Mutating a helical minibinder against a bacterial DUF5615 protein

A loop aspartate, hydrogen-bonded to both a tyrosine and an arginine of the starting binder, marks the site on this target, a bacterial DUF5615 domain-containing protein. The site also takes in the first methionine of the chain, a second aspartate and a stretch running from one proline to another. The binder has 73 residues and meets this surface with two helices.

Target sequence: MRILIDECLDWRLCRSFAEHECSSVGKTGWNGLRNGELLEKAQTYFDVFLTGDRNLTFQQQLSEFDIAIVVLQAETIQLQQILRLIPKVLTLLPTLKPGQVVYVSS

Starting binder: SRAEIKRAMSRLAKALYVLRLRIRRLFRRLKRAKKSGTASKEDIEKIKKAIRETTKAHKKLIKRYLELAALLQ

Predicted starting complex, target first:
Amino acid sequence: MRILIDECLDWRLCRSFAEHECSSVGKTGWNGLRNGELLEKAQTYFDVFLTGDRNLTFQQQLSEFDIAIVVLQAETIQLQQILRLIPKVLTLLPTLKPGQVVYVSS
Amino acid sequence: SRAEIKRAMSRLAKALYVLRLRIRRLFRRLKRAKKSGTASKEDIEKIKKAIRETTKAHKKLIKRYLELAALLQ
Repeated sequence: MRILIDECLDWRLCRSFAEHECSSVGKTGWNGLRNGELLEKAQTYFDVFLTGDRNLTFQQQLSEFDIAIVVLQAETIQLQQILRLIPKVLTLLPTLKPGQVVYVSS
Repeated sequence: SRAEIKRAMSRLAKALYVLRLRIRRLFRRLKRAKKSGTASKEDIEKIKKAIRETTKAHKKLIKRYLELAALLQ
């Protein structure tokens, strides 16, 4: 699957997705785009958007995009905290459908 | 065996991805039909029905996949 890591998350998370195609917003030139603009661009290139933003203010519109969103619920967005959630994310990836939003916590 | 479970999960993951792509194509069809203004209510309902049926099939495979994943715990 094609995975996009939100810019607030550590791009080194892509190392945990070796069986997939992983990129970070920080390396795409889409830095600074707001959620709707980012997802509109990302949905043609990616299957999943991985974010730590627990409070997506535009969630009512998320089902209109062709990309699935995984919201990581950790104490902080520090790499070590987020890495603890990755095994659950890896199991969940094949179950995701377009426009789906899923919350992952420990 | 764990190897047999993993092989079954791999096959299900491929089938899940195929169904995901089909759902995406149906959503795009529905969006275009609504935007065009030329599609009948019957045409739109046929697309919605296909989405519901494909989503139901997708859900069944998810359930099986997660059951197998639980066996590896």

Every structure here is computed, and every verdict on binding is drawn from those models, with nothing measured. Each candidate carries one mutation in the binder and is compared with the parent, the best design up to that point.

1. Problem: What follows from H58D, which puts an aspartate on binder helix 2? Solution: The mutation is predicted to weaken binding greatly. The parent's H58 only grazes target T95, L96 and K97, yet with aspartate the binder cannot be placed reliably. A negative charge may be unwelcome beside the backbone carbonyls of that stretch.

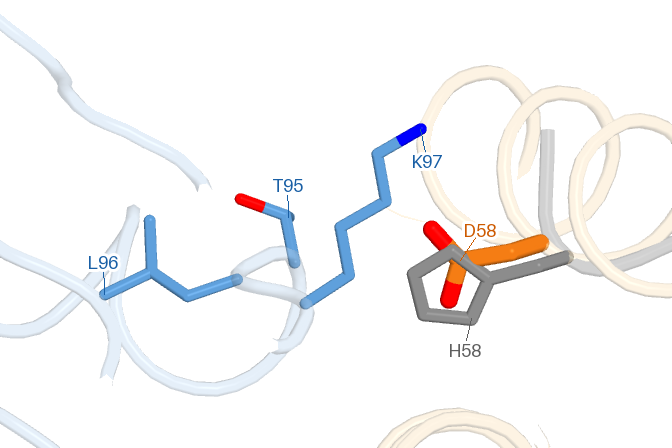
H58D laid onto the parent's pose near target T95, L96 and K97, with the old side chain gray, the new one orange and target residues blue. Each close-up shows one of several predicted models, with close polar atoms joined by dashes; only those that persist from model to model count as bonds in the text.

2. Problem: How does R20K, an exchange of positive residues on helix 1, compare with the parent? Solution: Predicted binding is reduced. Binder R20 lies against target M1, D47, L96, K97 and P98 and hydrogen-bonds to the backbone of D47 and L96. The lysine candidate has no dependable pose, suggesting that charge alone cannot replace arginine's broad, flat end.

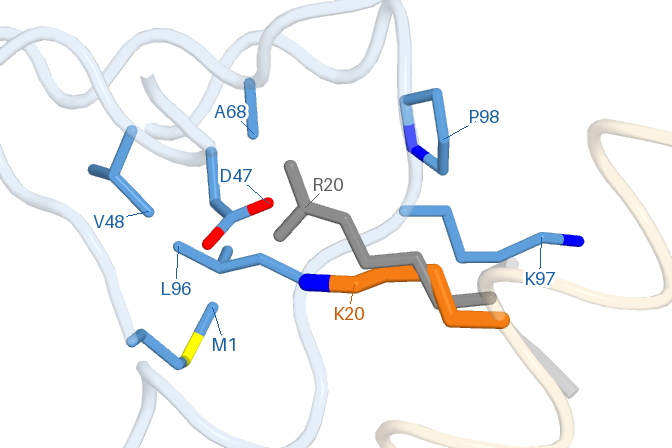
R20K among target M1, D47, L96, K97 and P98.

3. Problem: What if R20F places an aromatic ring there instead? Solution: This is predicted to be strongly deleterious. Phenylalanine cannot make the arginine's hydrogen bonds to the target backbone, and the docking becomes uncertain. In this parent, the ring apparently does not repay that loss.

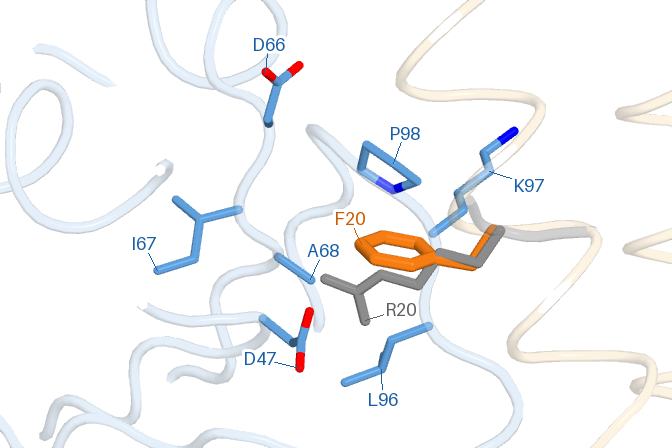
R20F overlaid on the parent's pose, with target D47, D66, L96, K97 and P98.

4. Problem: Farther along helix 1, what does F27R do by trading a ring for a positive charge? Solution: Predicted binding is improved, and this candidate becomes the parent. F27 only brushes target P98, whereas R27 rests against it, forms a salt bridge with D66 and hydrogen-bonds to the backbone of S63 and F65. A long hydrogen-bond donor seems well matched to this acidic patch. Elsewhere, binder R24 gains a salt bridge with target D47, while binder Y17 loses its contact with that aspartate.

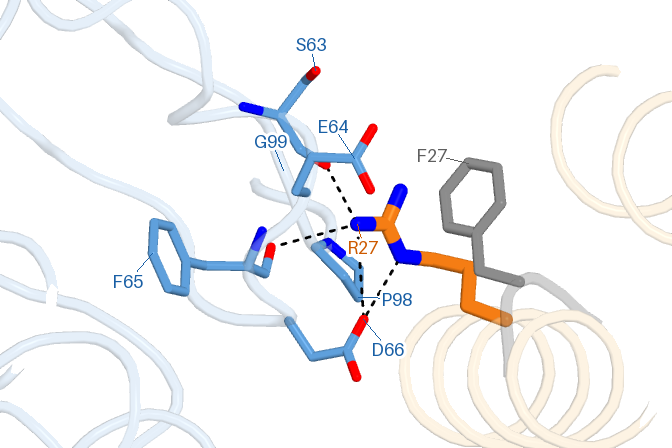
F27R beside target S63, F65, D66 and P98.

5. Problem: With R27 in place, how does the larger side chain of I62Y fare on helix 2? Solution: The candidate is far inferior by the score. Binder I62 sits against target T95, and tyrosine leaves the complex without a trustworthy arrangement. There is probably too little room for a ring here.

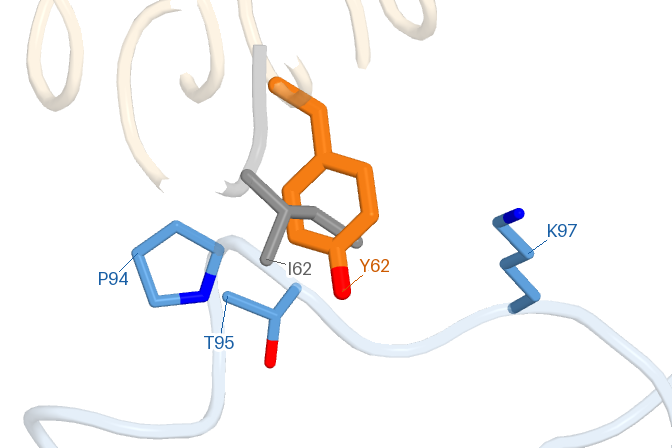
I62Y next to target P94, T95 and K97.

6. Problem: What comes of adding hydrophobic bulk to helix 1 with A13L? Solution: It is predicted to weaken binding. The methyl group of binder A13 meets the ring of target P94, while the leucine candidate is not placed with confidence. The longer side chain may hold the helix away from the proline.

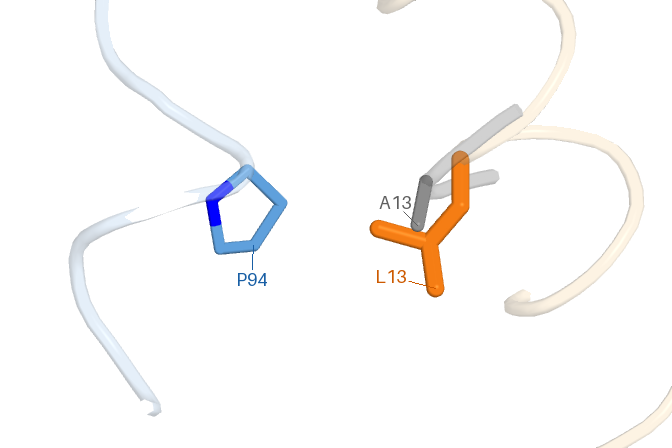
A13L facing target P94.

7. Problem: How does R20F behave now that the parent carries R27? Solution: Predicted binding is again sharply reduced. Here binder R20 forms a salt bridge with target D47 and touches M1, K97 and P98. Phenylalanine gives up that charge pair and yields no reliable pose, so F27R alone does not appear to accommodate the ring.

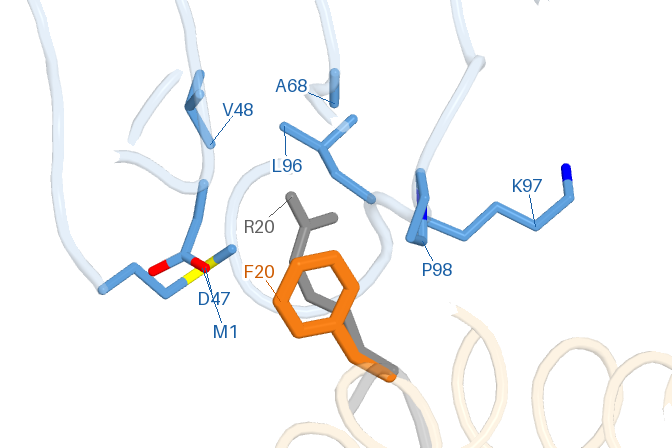
R20F set onto the parent's pose among target M1, D47, L96, K97 and P98.

8. Problem: What is the effect of Y65Q, which replaces a ring on helix 2 with a flexible amide? Solution: The mutation is predicted to be highly deleterious. Binder Y65 leans on target P94, and with glutamine the binder's position is in doubt. Aromatic rings pair well with proline, and an amide is probably a poor substitute.

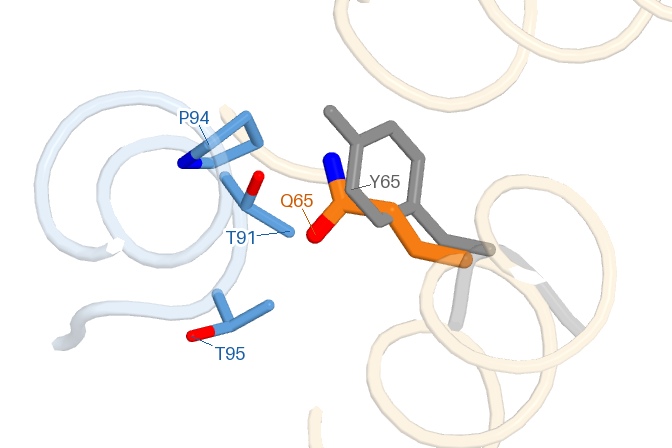
Y65Q superimposed on the parent's pose, with target T91, P94 and T95.

9. Problem: What happens when I62A trims a helix 2 side chain to a methyl group? Solution: It is predicted to strengthen binding greatly and is carried forward. A62 still touches target T95, and binder L16 and H58 now settle against that threonine too, with L16 leaving P94. Binder L66 also reaches target L92. Taken with the tyrosine result, this suggests that a small residue at position 62 lets the helices seat more closely.

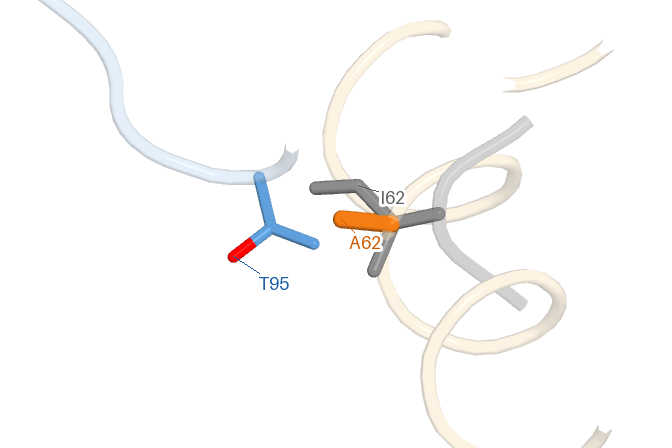
I62A against target T95.

10. Problem: How does K6R, near the start of helix 1, affect the design? Solution: Predicted binding is essentially unchanged, and the parent keeps K6. Neither lysine nor arginine makes a lasting contact with the target, which probably explains the neutral result.

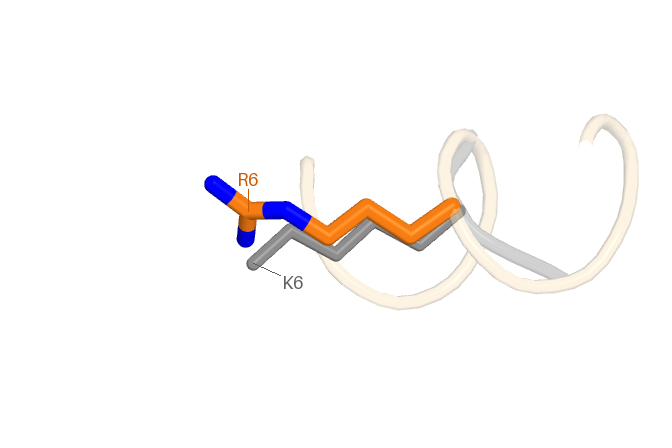
K6R, with no target residue near enough to be drawn.

11. Problem: What does R20F do in a parent with both R27 and A62? Solution: This time it is predicted to be beneficial, and the candidate becomes the parent. R20 here lies against only target M1 and K97, with no salt bridge or hydrogen bond to lose. F20 covers those residues plus D47, L96 and P98. Binder A13 and L16 regain target P94 and binder Y17 regains M1, while L16 leaves T95 and binder L66 leaves L92. Only I62A separates this candidate from candidate 7, so the ring's value depends on position 62, perhaps through the way the helices sit.

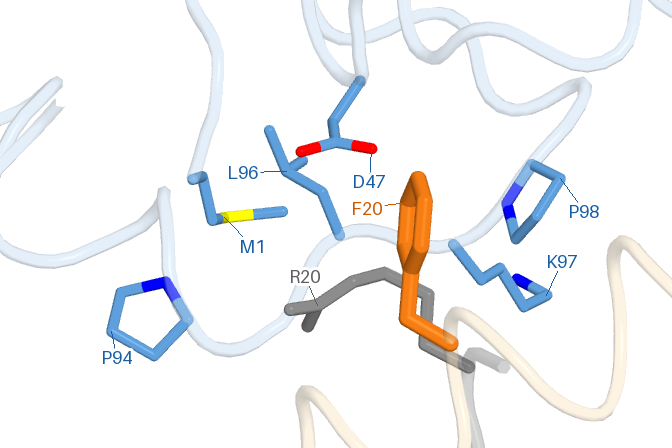
R20F surrounded by target M1, D47, P94, L96, K97 and P98.

12. Problem: Where does Y17A, which removes a phenol group from helix 1, leave the design? Solution: It is much inferior to the parent by the score. In this parent, Y17 contacts target M1 and D47 and hydrogen-bonds to D47. Alanine offers neither the reach nor the hydroxyl, a likely reason why no convincing complex emerges.

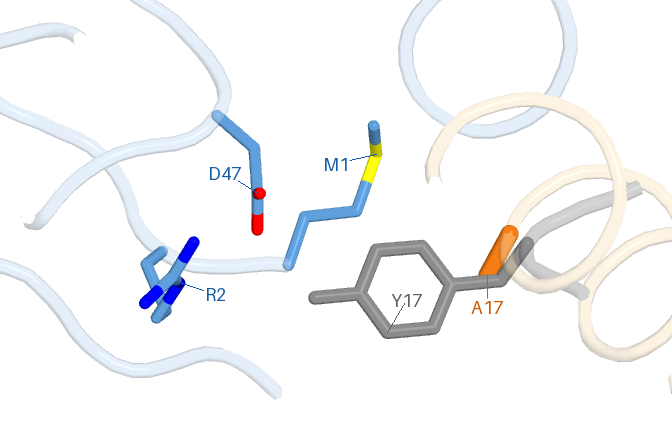
Y17A placed on the parent's pose near target M1, R2 and D47.

13. Problem: And if Y17D puts an acid at the same position? Solution: Predicted binding is greatly reduced. The tyrosine's contacts with target M1 and D47 disappear, D17 finds no stable partner, and the binder shifts on the target. Repulsion from D47 may contribute, although the alanine result suggests that losing the tyrosine is enough.

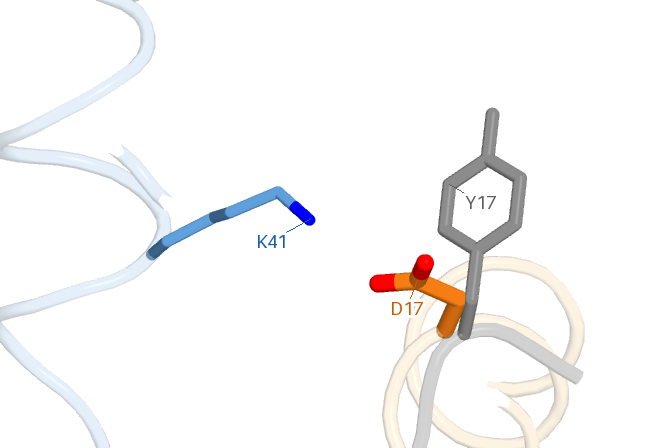
Y17D with the old binder laid onto the new pose, showing target K41.

14. Problem: How does the design respond to L16F, an aliphatic-to-aromatic change on helix 1? Solution: The mutation is predicted to weaken binding severely. Binder L16 fits against target P94, whereas the phenylalanine candidate cannot be docked with any certainty. The wider, more rigid side chain may crowd this part of the target.

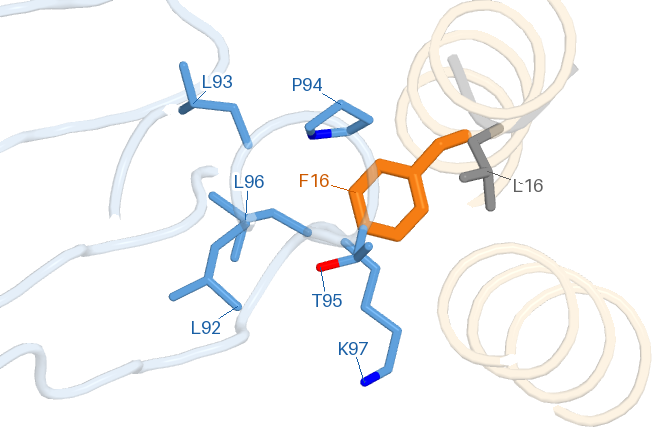
L16F overlaid on the parent's pose along target L92 to K97.

15. Problem: What results from F20I, which keeps position 20 hydrophobic but makes it branched? Solution: The change is predicted to be strongly deleterious. Binder F20 spans target M1, D47, L96, K97 and P98, and isoleucine gives no dependable placement. Shape seems to matter, since arginine and phenylalanine, each preferred in its own setting, share an extended, flat group that lysine and isoleucine lack.

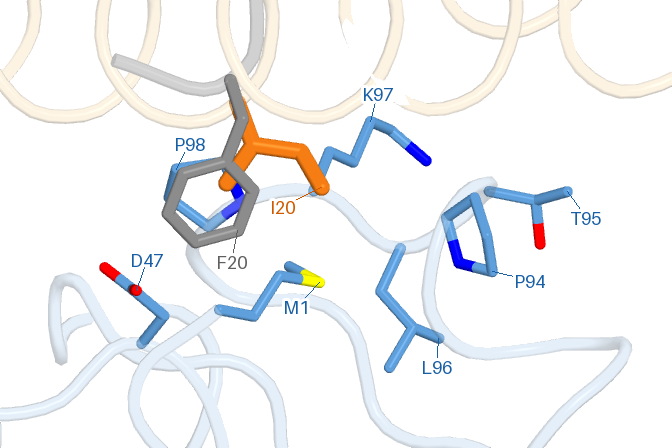
F20I set onto the parent's pose, with target M1, D47 and P94 to P98.

16. Problem: What does a nonpolar side chain do on helix 2 in H58I? Solution: Predicted binding is reduced by a wide margin. The parent's H58 now rests on target T95 and hydrogen-bonds to the backbone of L96. An isoleucine side chain cannot make that bond, and the pose becomes unreliable. Together with H58D, this suggests that the position suits a ring able to donate a hydrogen bond.

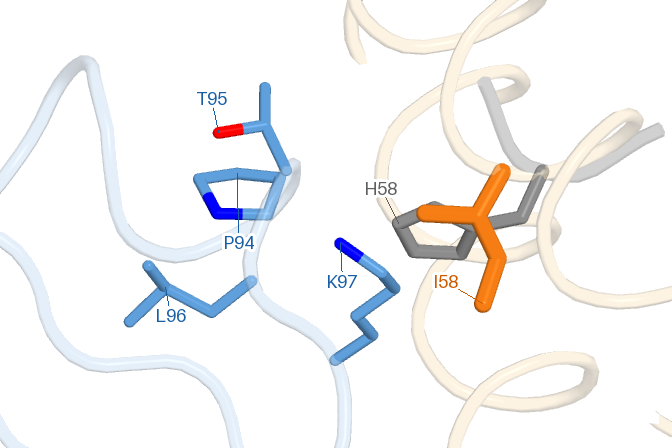
H58I superimposed on the parent's pose beside target P94, T95, L96 and K97.

The best design of the series is candidate 11, which carries R20F, F27R and I62A. It is far superior to the start by the score, and its interface is predicted with confidence.

Final binder: SRAEIKRAMSRLAKALYVLFLRIRRLRRRLKRAKKSGTASKEDIEKIKKAIRETTKAHKKLAKRYLELAALLQ

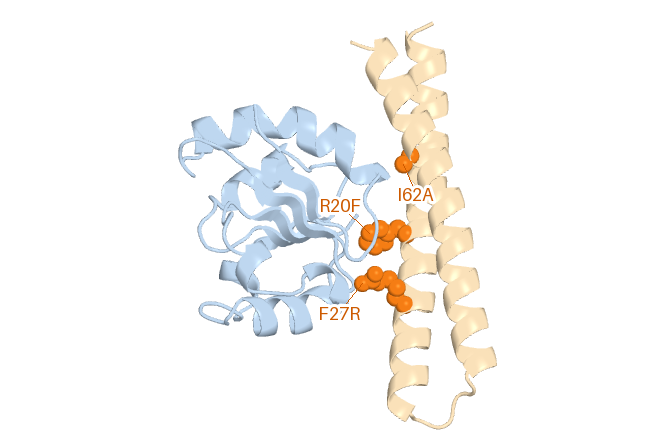
The whole final complex, with the target pale blue, the binder pale orange and the side chains changed by R20F, F27R and I62A as orange spheres.

For this target, the predictions favor an aromatic center on binder helix 1. Y17 hydrogen-bonds to target D47, and F20 lies across target M1, D47 and L96 to P98. Farther along the helix they favor positive side chains, with binder R24 pairing with target D47 and binder R27, R28 and K31 gathering around target D66. Of these charges, only R27 is tested by a mutation.

Against target P94 and T95, the models prefer a close fit: alanine at binder positions 13 and 62, leucine at 16, tyrosine at 65, and histidine at 58 to reach the target's L96 backbone. They disfavor added bulk at 13, 16 or 62, loss of either tyrosine, aspartate or isoleucine at 58, and lysine or isoleucine at 20. Positions 20 and 62 are best chosen together, because phenylalanine at 20 is predicted to help with alanine at 62 and to hurt badly with isoleucine there.